# Pairing a minibinder with a strand of the ATP synthase epsilon chain

How does a small protein grip a surface where glycines and acidic residues sit among greasy side chains? This site on the Fusobacterium ATP synthase epsilon chain offers backbone hydrogen bonds along a strand, but covering its polar groups means taking away their water.

The target sequence: MATSFMVKVVTPTKVVLEQEADFLLVRTTEGDMGILGNHFPLVAALADGQMKIRKDKREKFFRVEGGFIEISNNQVTILSNQAYPQEERVI

The starting binder, 63 residues long: EPPPPAPVLDSWRIDEYEFILREDGLLEMWRNGEFTAWLLARSDTILDNVKPAIIAMRERLRQ

Folding the sequences together gives this model.
């Protein structure tokens, strides 16, 4: 059973994404990290790479370049230098 | 999706959070028995870098 949580992706100029997710995959400087919800509060540095966000059967992919991920109160905020949509698909 | 679980290499607990490091480099993170996240470490960084960072963030939560 997937737990839903809010994901917000922000760059210095705009909010790139704000939506619910049941799974988030990001690349951190320590490795790839998958988040399901109700996670331990955490701040980690992002490596350049692909981000995947899933809600139900819809997956969206983004290119994320630099920044930080903050996890708190069943919310995830990505503070990115640059973030670009890539593709999306239904699985 | 993460692969099937490898044997446990190490585990530790901080309050309601449990962390299980597996031999293939997968770190599982649990809260009150619920699976909440995983990290697939790029190298042997978990015990040197990630575990101390988790402990440090935990101290901030206690305040």

Every structure and outcome here reflects a prediction model's view of the interface, and none is a laboratory measurement. Each mutant is built on and compared with the template, the best design so far. Target residues are marked as such; all others belong to the binder.

## The fourth strand and its surroundings

What does L39Q+R42W do? L39, on the fourth strand, touches target E30, G31 and M33. Loop residue R42 touches the first two, makes a backbone hydrogen bond with target E30 and sits near the like charge of target R27. The mutant ranks worse, with no reliable placement. Losing leucine's nonpolar contact may matter, but either substitution could be responsible.

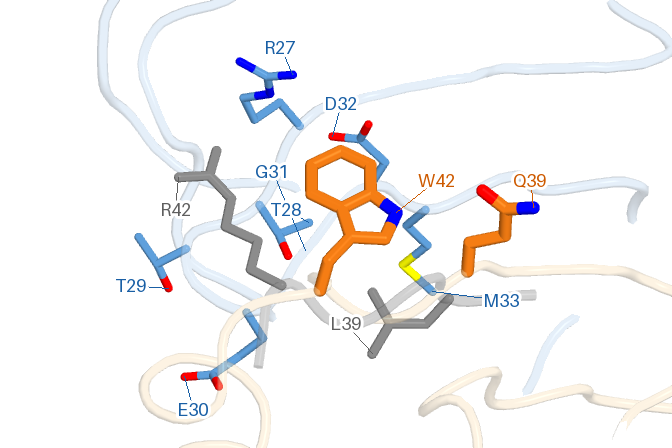
L39Q+R42W overlaid on the template's pose near target R27 to M33, with old side chains gray, new ones orange and target residues blue. Each close-up shows one of several predicted models, with close polar atoms joined by dashes; the text goes by what most predictions agree on, which may be fewer bonds.

Can T45S stand in for the helix threonine that hydrogen-bonds to target E30? It ranks lower, and its docking is uncertain. Serine keeps the hydroxyl, so threonine's methyl group may help orient it.

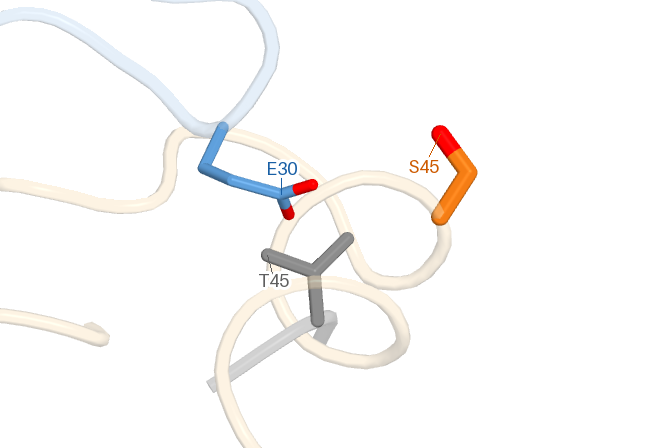
T45S overlaid on the template's pose beside target E30.

Further along the helix, V50 also rests against target E30, so how does V50L fare? It is predicted to impair binding. No dependable pose emerges; perhaps the longer leucine fits the space poorly.

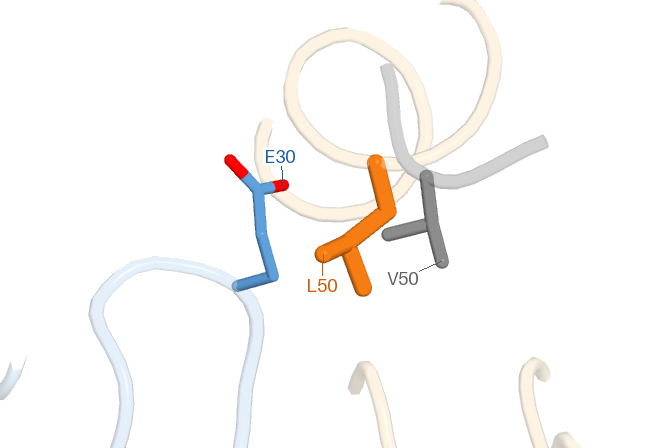
V50L superimposed near target E30.

What about W38E+L61E? W38 lies against target F23, L25, M33 and G34, pairing backbones with the last, while helix residue L61 meets target P41. This pair ranks worse and cannot be placed with confidence. Both substitutions put charge where nonpolar contacts were, a plausible cost.

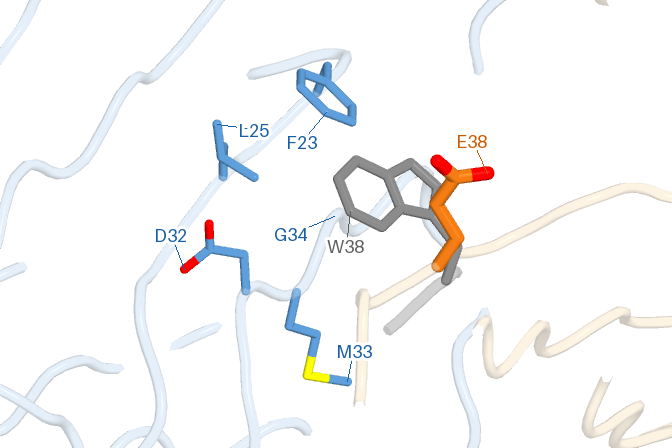
W38E overlaid among target F23, L25, M33 and G34.

How does Y17V+A41N compare? Y17, on the second strand, contacts target F40, and loop residue A41 grazes target E30 and G31. The mutant ranks lower. Its pose is unresolved, so lost aromatic contact and a crowded loop both remain possible causes.

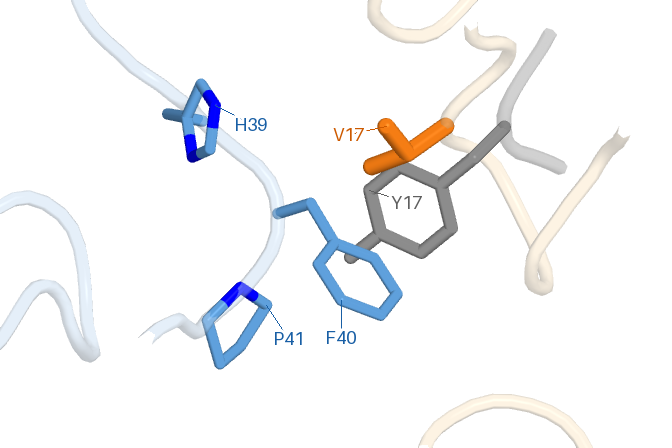
Y17V superimposed beside target H39, F40 and P41.

A37, on the fourth strand, touches target H39, and helix residue R58 touches target F40. What follows from A37Q+R58W? Predicted binding is impaired, with no clear arrangement of the chains. Either bulkier side chain might crowd this target loop.

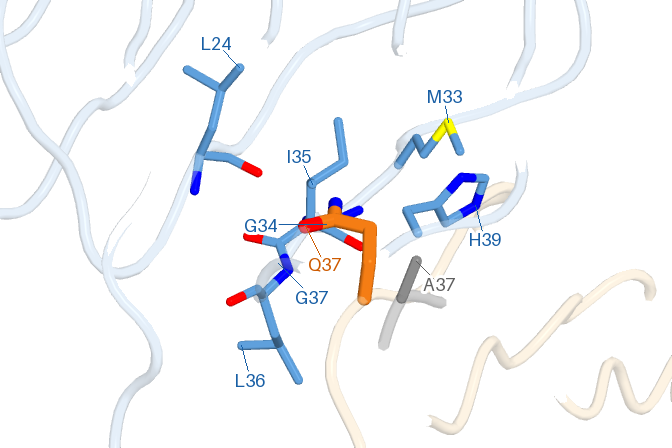
A37Q overlaid near target M33 to G37 and H39.

What happens when L39E alone replaces the leucine beside target E30, G31 and M33? The design ranks worse and has no trustworthy pose. Glutamate probably sacrifices nonpolar contact while bringing negative charge toward an acidic patch.

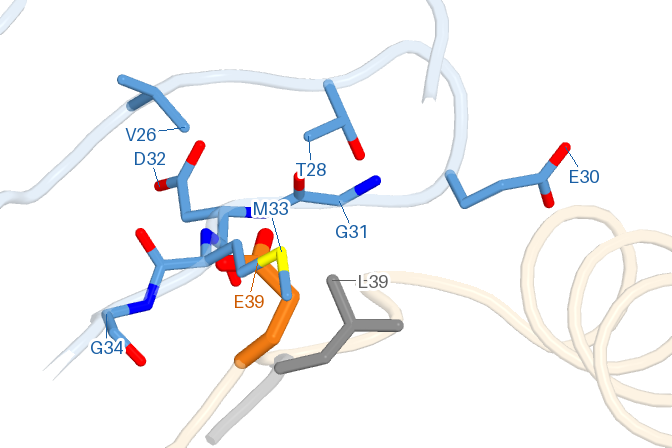
L39E superimposed near target T28 and E30 to G34.

Does A37V+R58A suit the spots against target H39 and F40, respectively? It ranks lower, leaving the binder's position uncertain. Branched valine may be awkward so close to the target, though its effect cannot be separated from trimming the arginine.

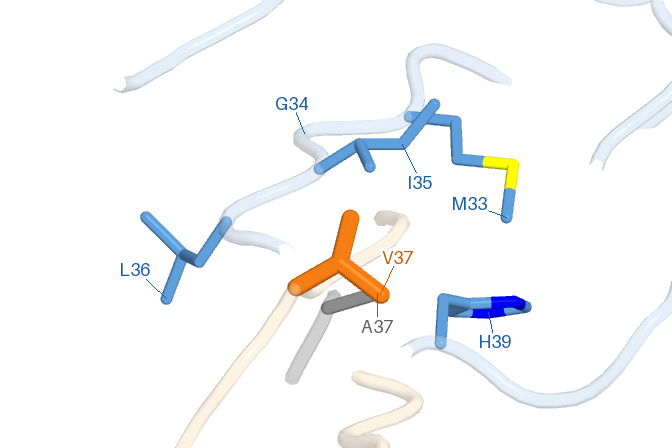
A37V overlaid beside target M33 to L36 and H39.

T45 and V50 both meet target E30, so what does T45N+V50N bring? The pair is predicted to impair binding, and no firm pose results. Asparagine can donate hydrogen bonds, but the compact, branched shapes of the originals may count for more.

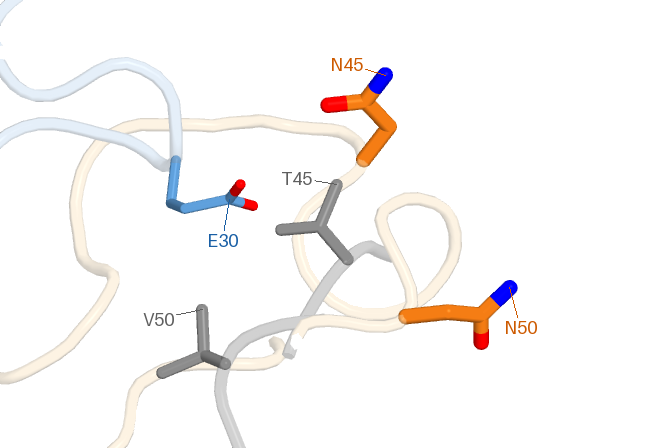
T45N+V50N superimposed around target E30.

And A37Q+R58Q, at the positions that touch target H39 and F40? This mutant ranks worse, without a reliable fit. Enlarging A37 is common to all three such pairs, which casts suspicion on it without isolating it.

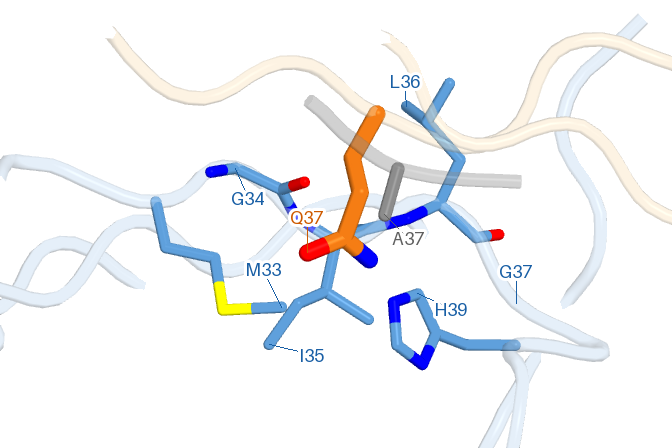
A37Q overlaid alongside target M33 to G37 and H39.

What comes of M29R+R42L? M29 reaches from the third strand to target M33 and H39, while R42 lies against target E30 and G31, near target R27. The result ranks lower and docks ambiguously. Any relief of charge repulsion may be outweighed by putting arginine into methionine's contact, or by disturbing the loop.

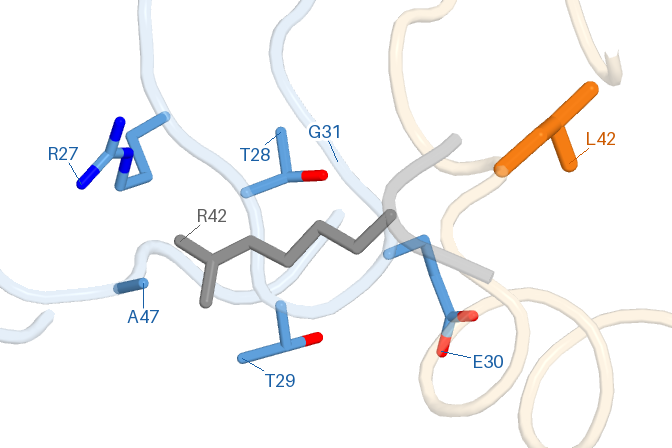
R42L superimposed near target R27 to G31.

How does the fourth strand take E34F+A37S? E34 only brushes target N38, and A37 meets target H39. The mutant ranks worse, with its contacts unresolved. An exposed phenylalanine or a hydroxyl lacking a partner could each be costly.

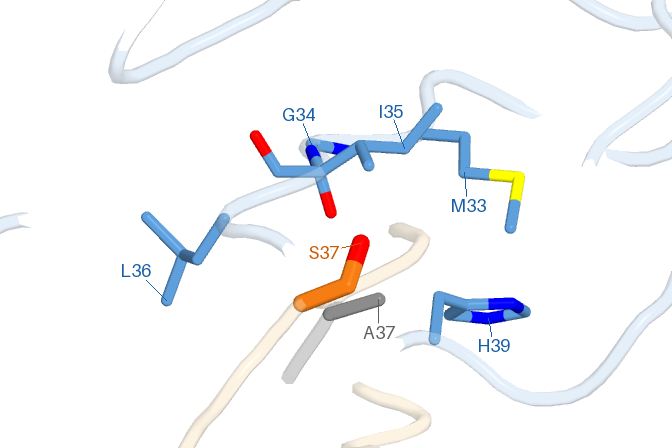
A37S overlaid near target M33 to L36 and H39.

T36 pairs its backbone with target L36 and touches target G37, N38 and H39. Is T36V an even trade? It is predicted to impair binding, and the complex is poorly defined. Valine has nearly the same shape, suggesting that the hydroxyl matters beside this polar loop.

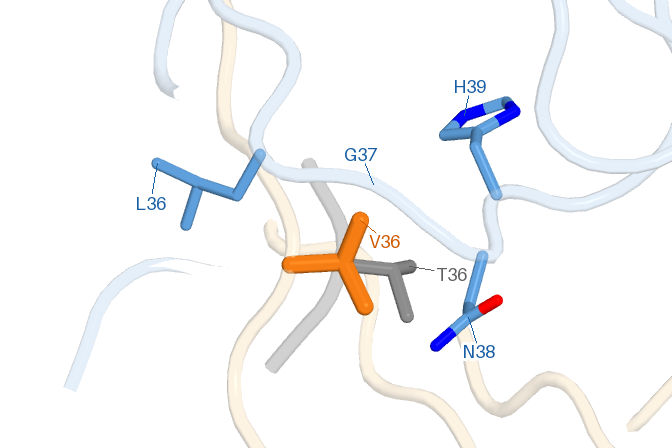
T36V superimposed beside target L36 to H39.

What if W38L replaces the ring system spanning target F23, L25, M33 and G34? It ranks lower and yields no convincing pose. Leucine is hydrophobic but probably too small to cover that patch. The starting design remains the template.

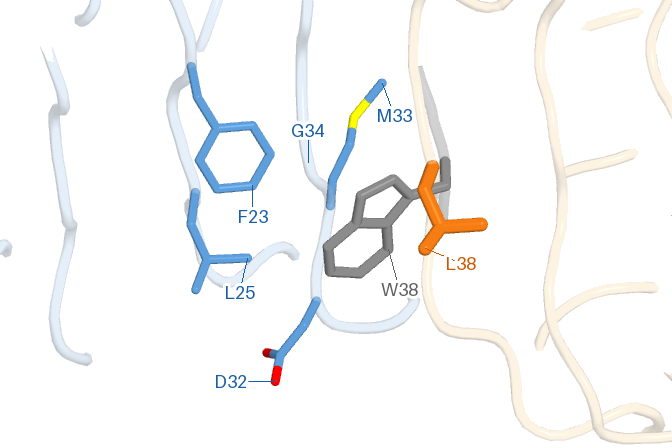
W38L overlaid among target F23, L25 and D32 to G34.

## The paired strands and the helix

Where does L40Q+R58G land? L40 makes a backbone hydrogen bond with target D32, and R58 leans on target F40. The mutant ranks far better and becomes the template. Q40 keeps the backbone bond, G58 only skims target F40, and I14 on the first strand now reaches that ring. M29 loses contact with target M33, and M57 with target V43. Glutamine may suit the acidic neighborhood, or removing arginine may let the ring settle differently; neither substitution is tested alone.

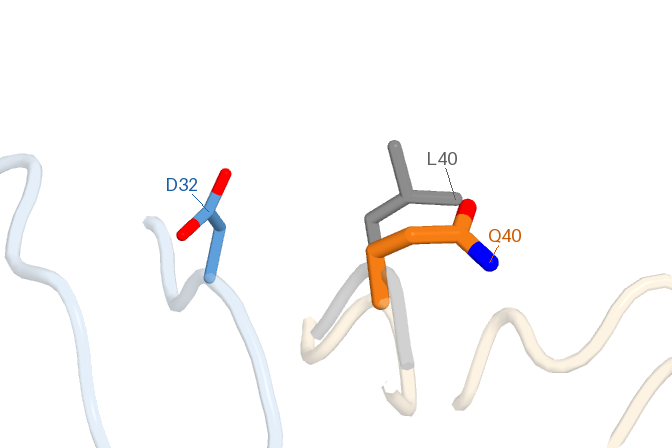
L40Q beside target D32.

On this template, what does L39K+I54M do to the leucine by target E30, G31 and M33 and the helix isoleucine against target F40? It ranks far worse, and the pose becomes uncertain. Lysine might have complemented the nearby acids, but every polar replacement tried for L39 appears in a lower-ranked mutant. That suggests a need for nonpolar contact, although I54M may contribute.

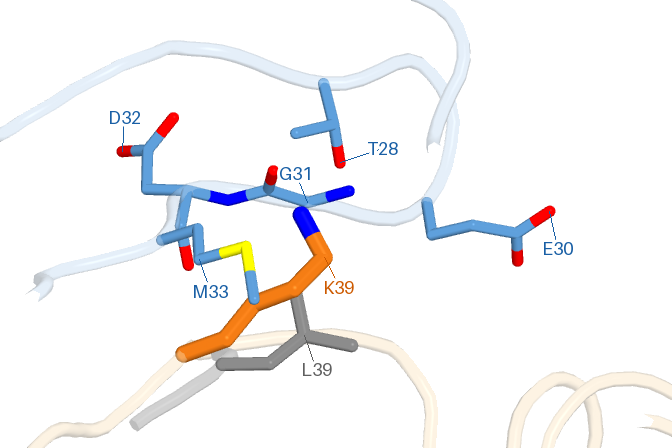
L39K overlaid near target T28 and E30 to M33.

A37 now makes only glancing contact with target G34, I35, L36 and H39, so how does A37D fare? It ranks far lower, with no dependable placement. Aspartate probably forces a larger, charged group into a tight space with little water.

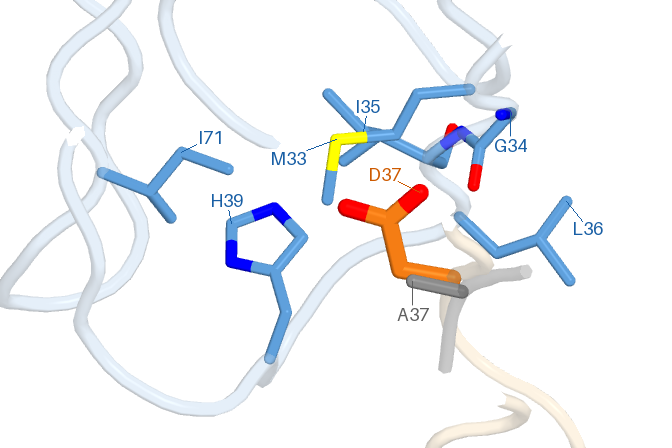
A37D superimposed near target M33 to L36, H39 and I71.

What about S43V, at a helix position with no consistent target contact? It ranks far higher and is carried forward. Valine makes no lasting contact either. T45 now nestles against target E30, while L39 loses its contact with that residue and R42 its backbone bond to it. R42 also no longer sits close to the like charge of target R27. Valine may reshape the turn into the helix, but the contacts alone do not explain the gain.

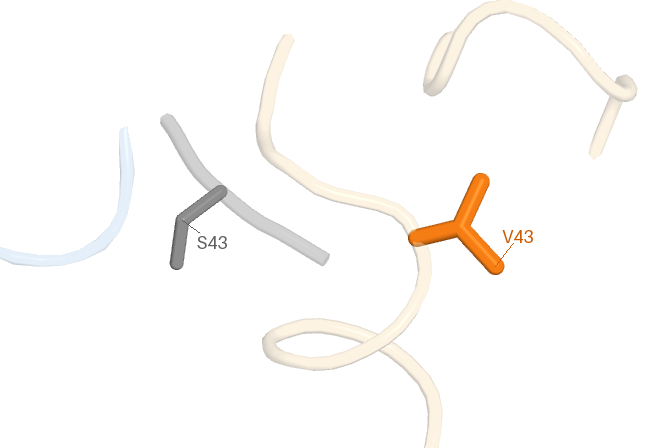
S43V with the old binder laid onto the new pose and no target residue close enough to draw.

## The second strand

F19 lies against target F40. Can F19M fill the same role? It ranks worse, so the template stands. Methionine holds no steady contact with the target, although E34 gains a hydrogen bond to target T3. The rigid aromatic ring likely supports target F40 better than a flexible chain does.

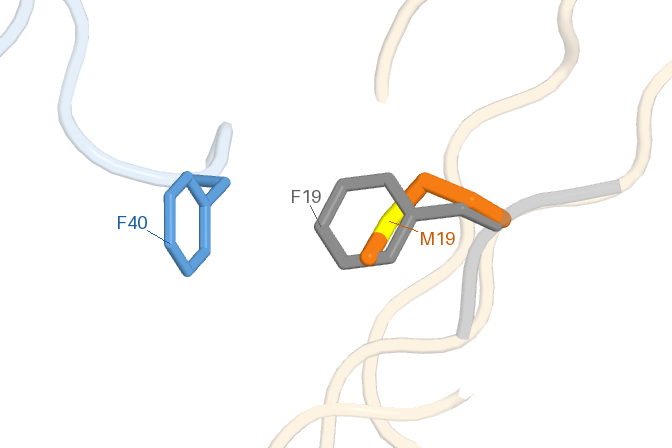
F19M beside target F40.

## The whole interface

The best design carries L40Q+S43V+R58G, ranks far better than the start and has a confidently predicted interface.

Its sequence: EPPPPAPVLDSWRIDEYEFILREDGLLEMWRNGEFTAWLQARVDTILDNVKPAIIAMGERLRQ

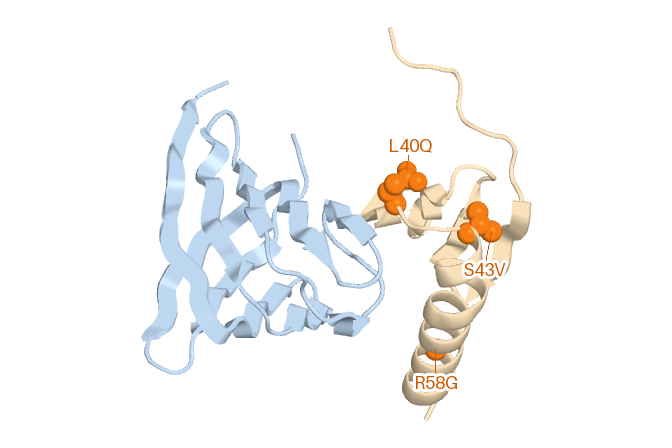
The final complex, with the target pale blue, the binder pale orange and the side chains that differ from the start as orange spheres.

The predictions favor a binder strand whose backbone pairs with the target: T36 with target L36 and G37, W38 with target G34, and Q40 with target D32. Along it, they prefer threonine's hydroxyl at 36, a small alanine at 37, a broad aromatic at 38 and a nonpolar leucine at 39.

On one side, target F40 gathers I14, Y17, F19, I54, M57 and L61 into a hydrophobic cluster, with a ring preferred at 19. On the other, target E30 is best met by the compact, branched T45 and V50. Valine is favored at 43 despite lacking steady target contact, while Q40 and G58 are supported only as a pair.

The models argue against adding charge at 37 or 39, shrinking W38, and assuming that conservative substitutions at 36, 45 or 50 are harmless.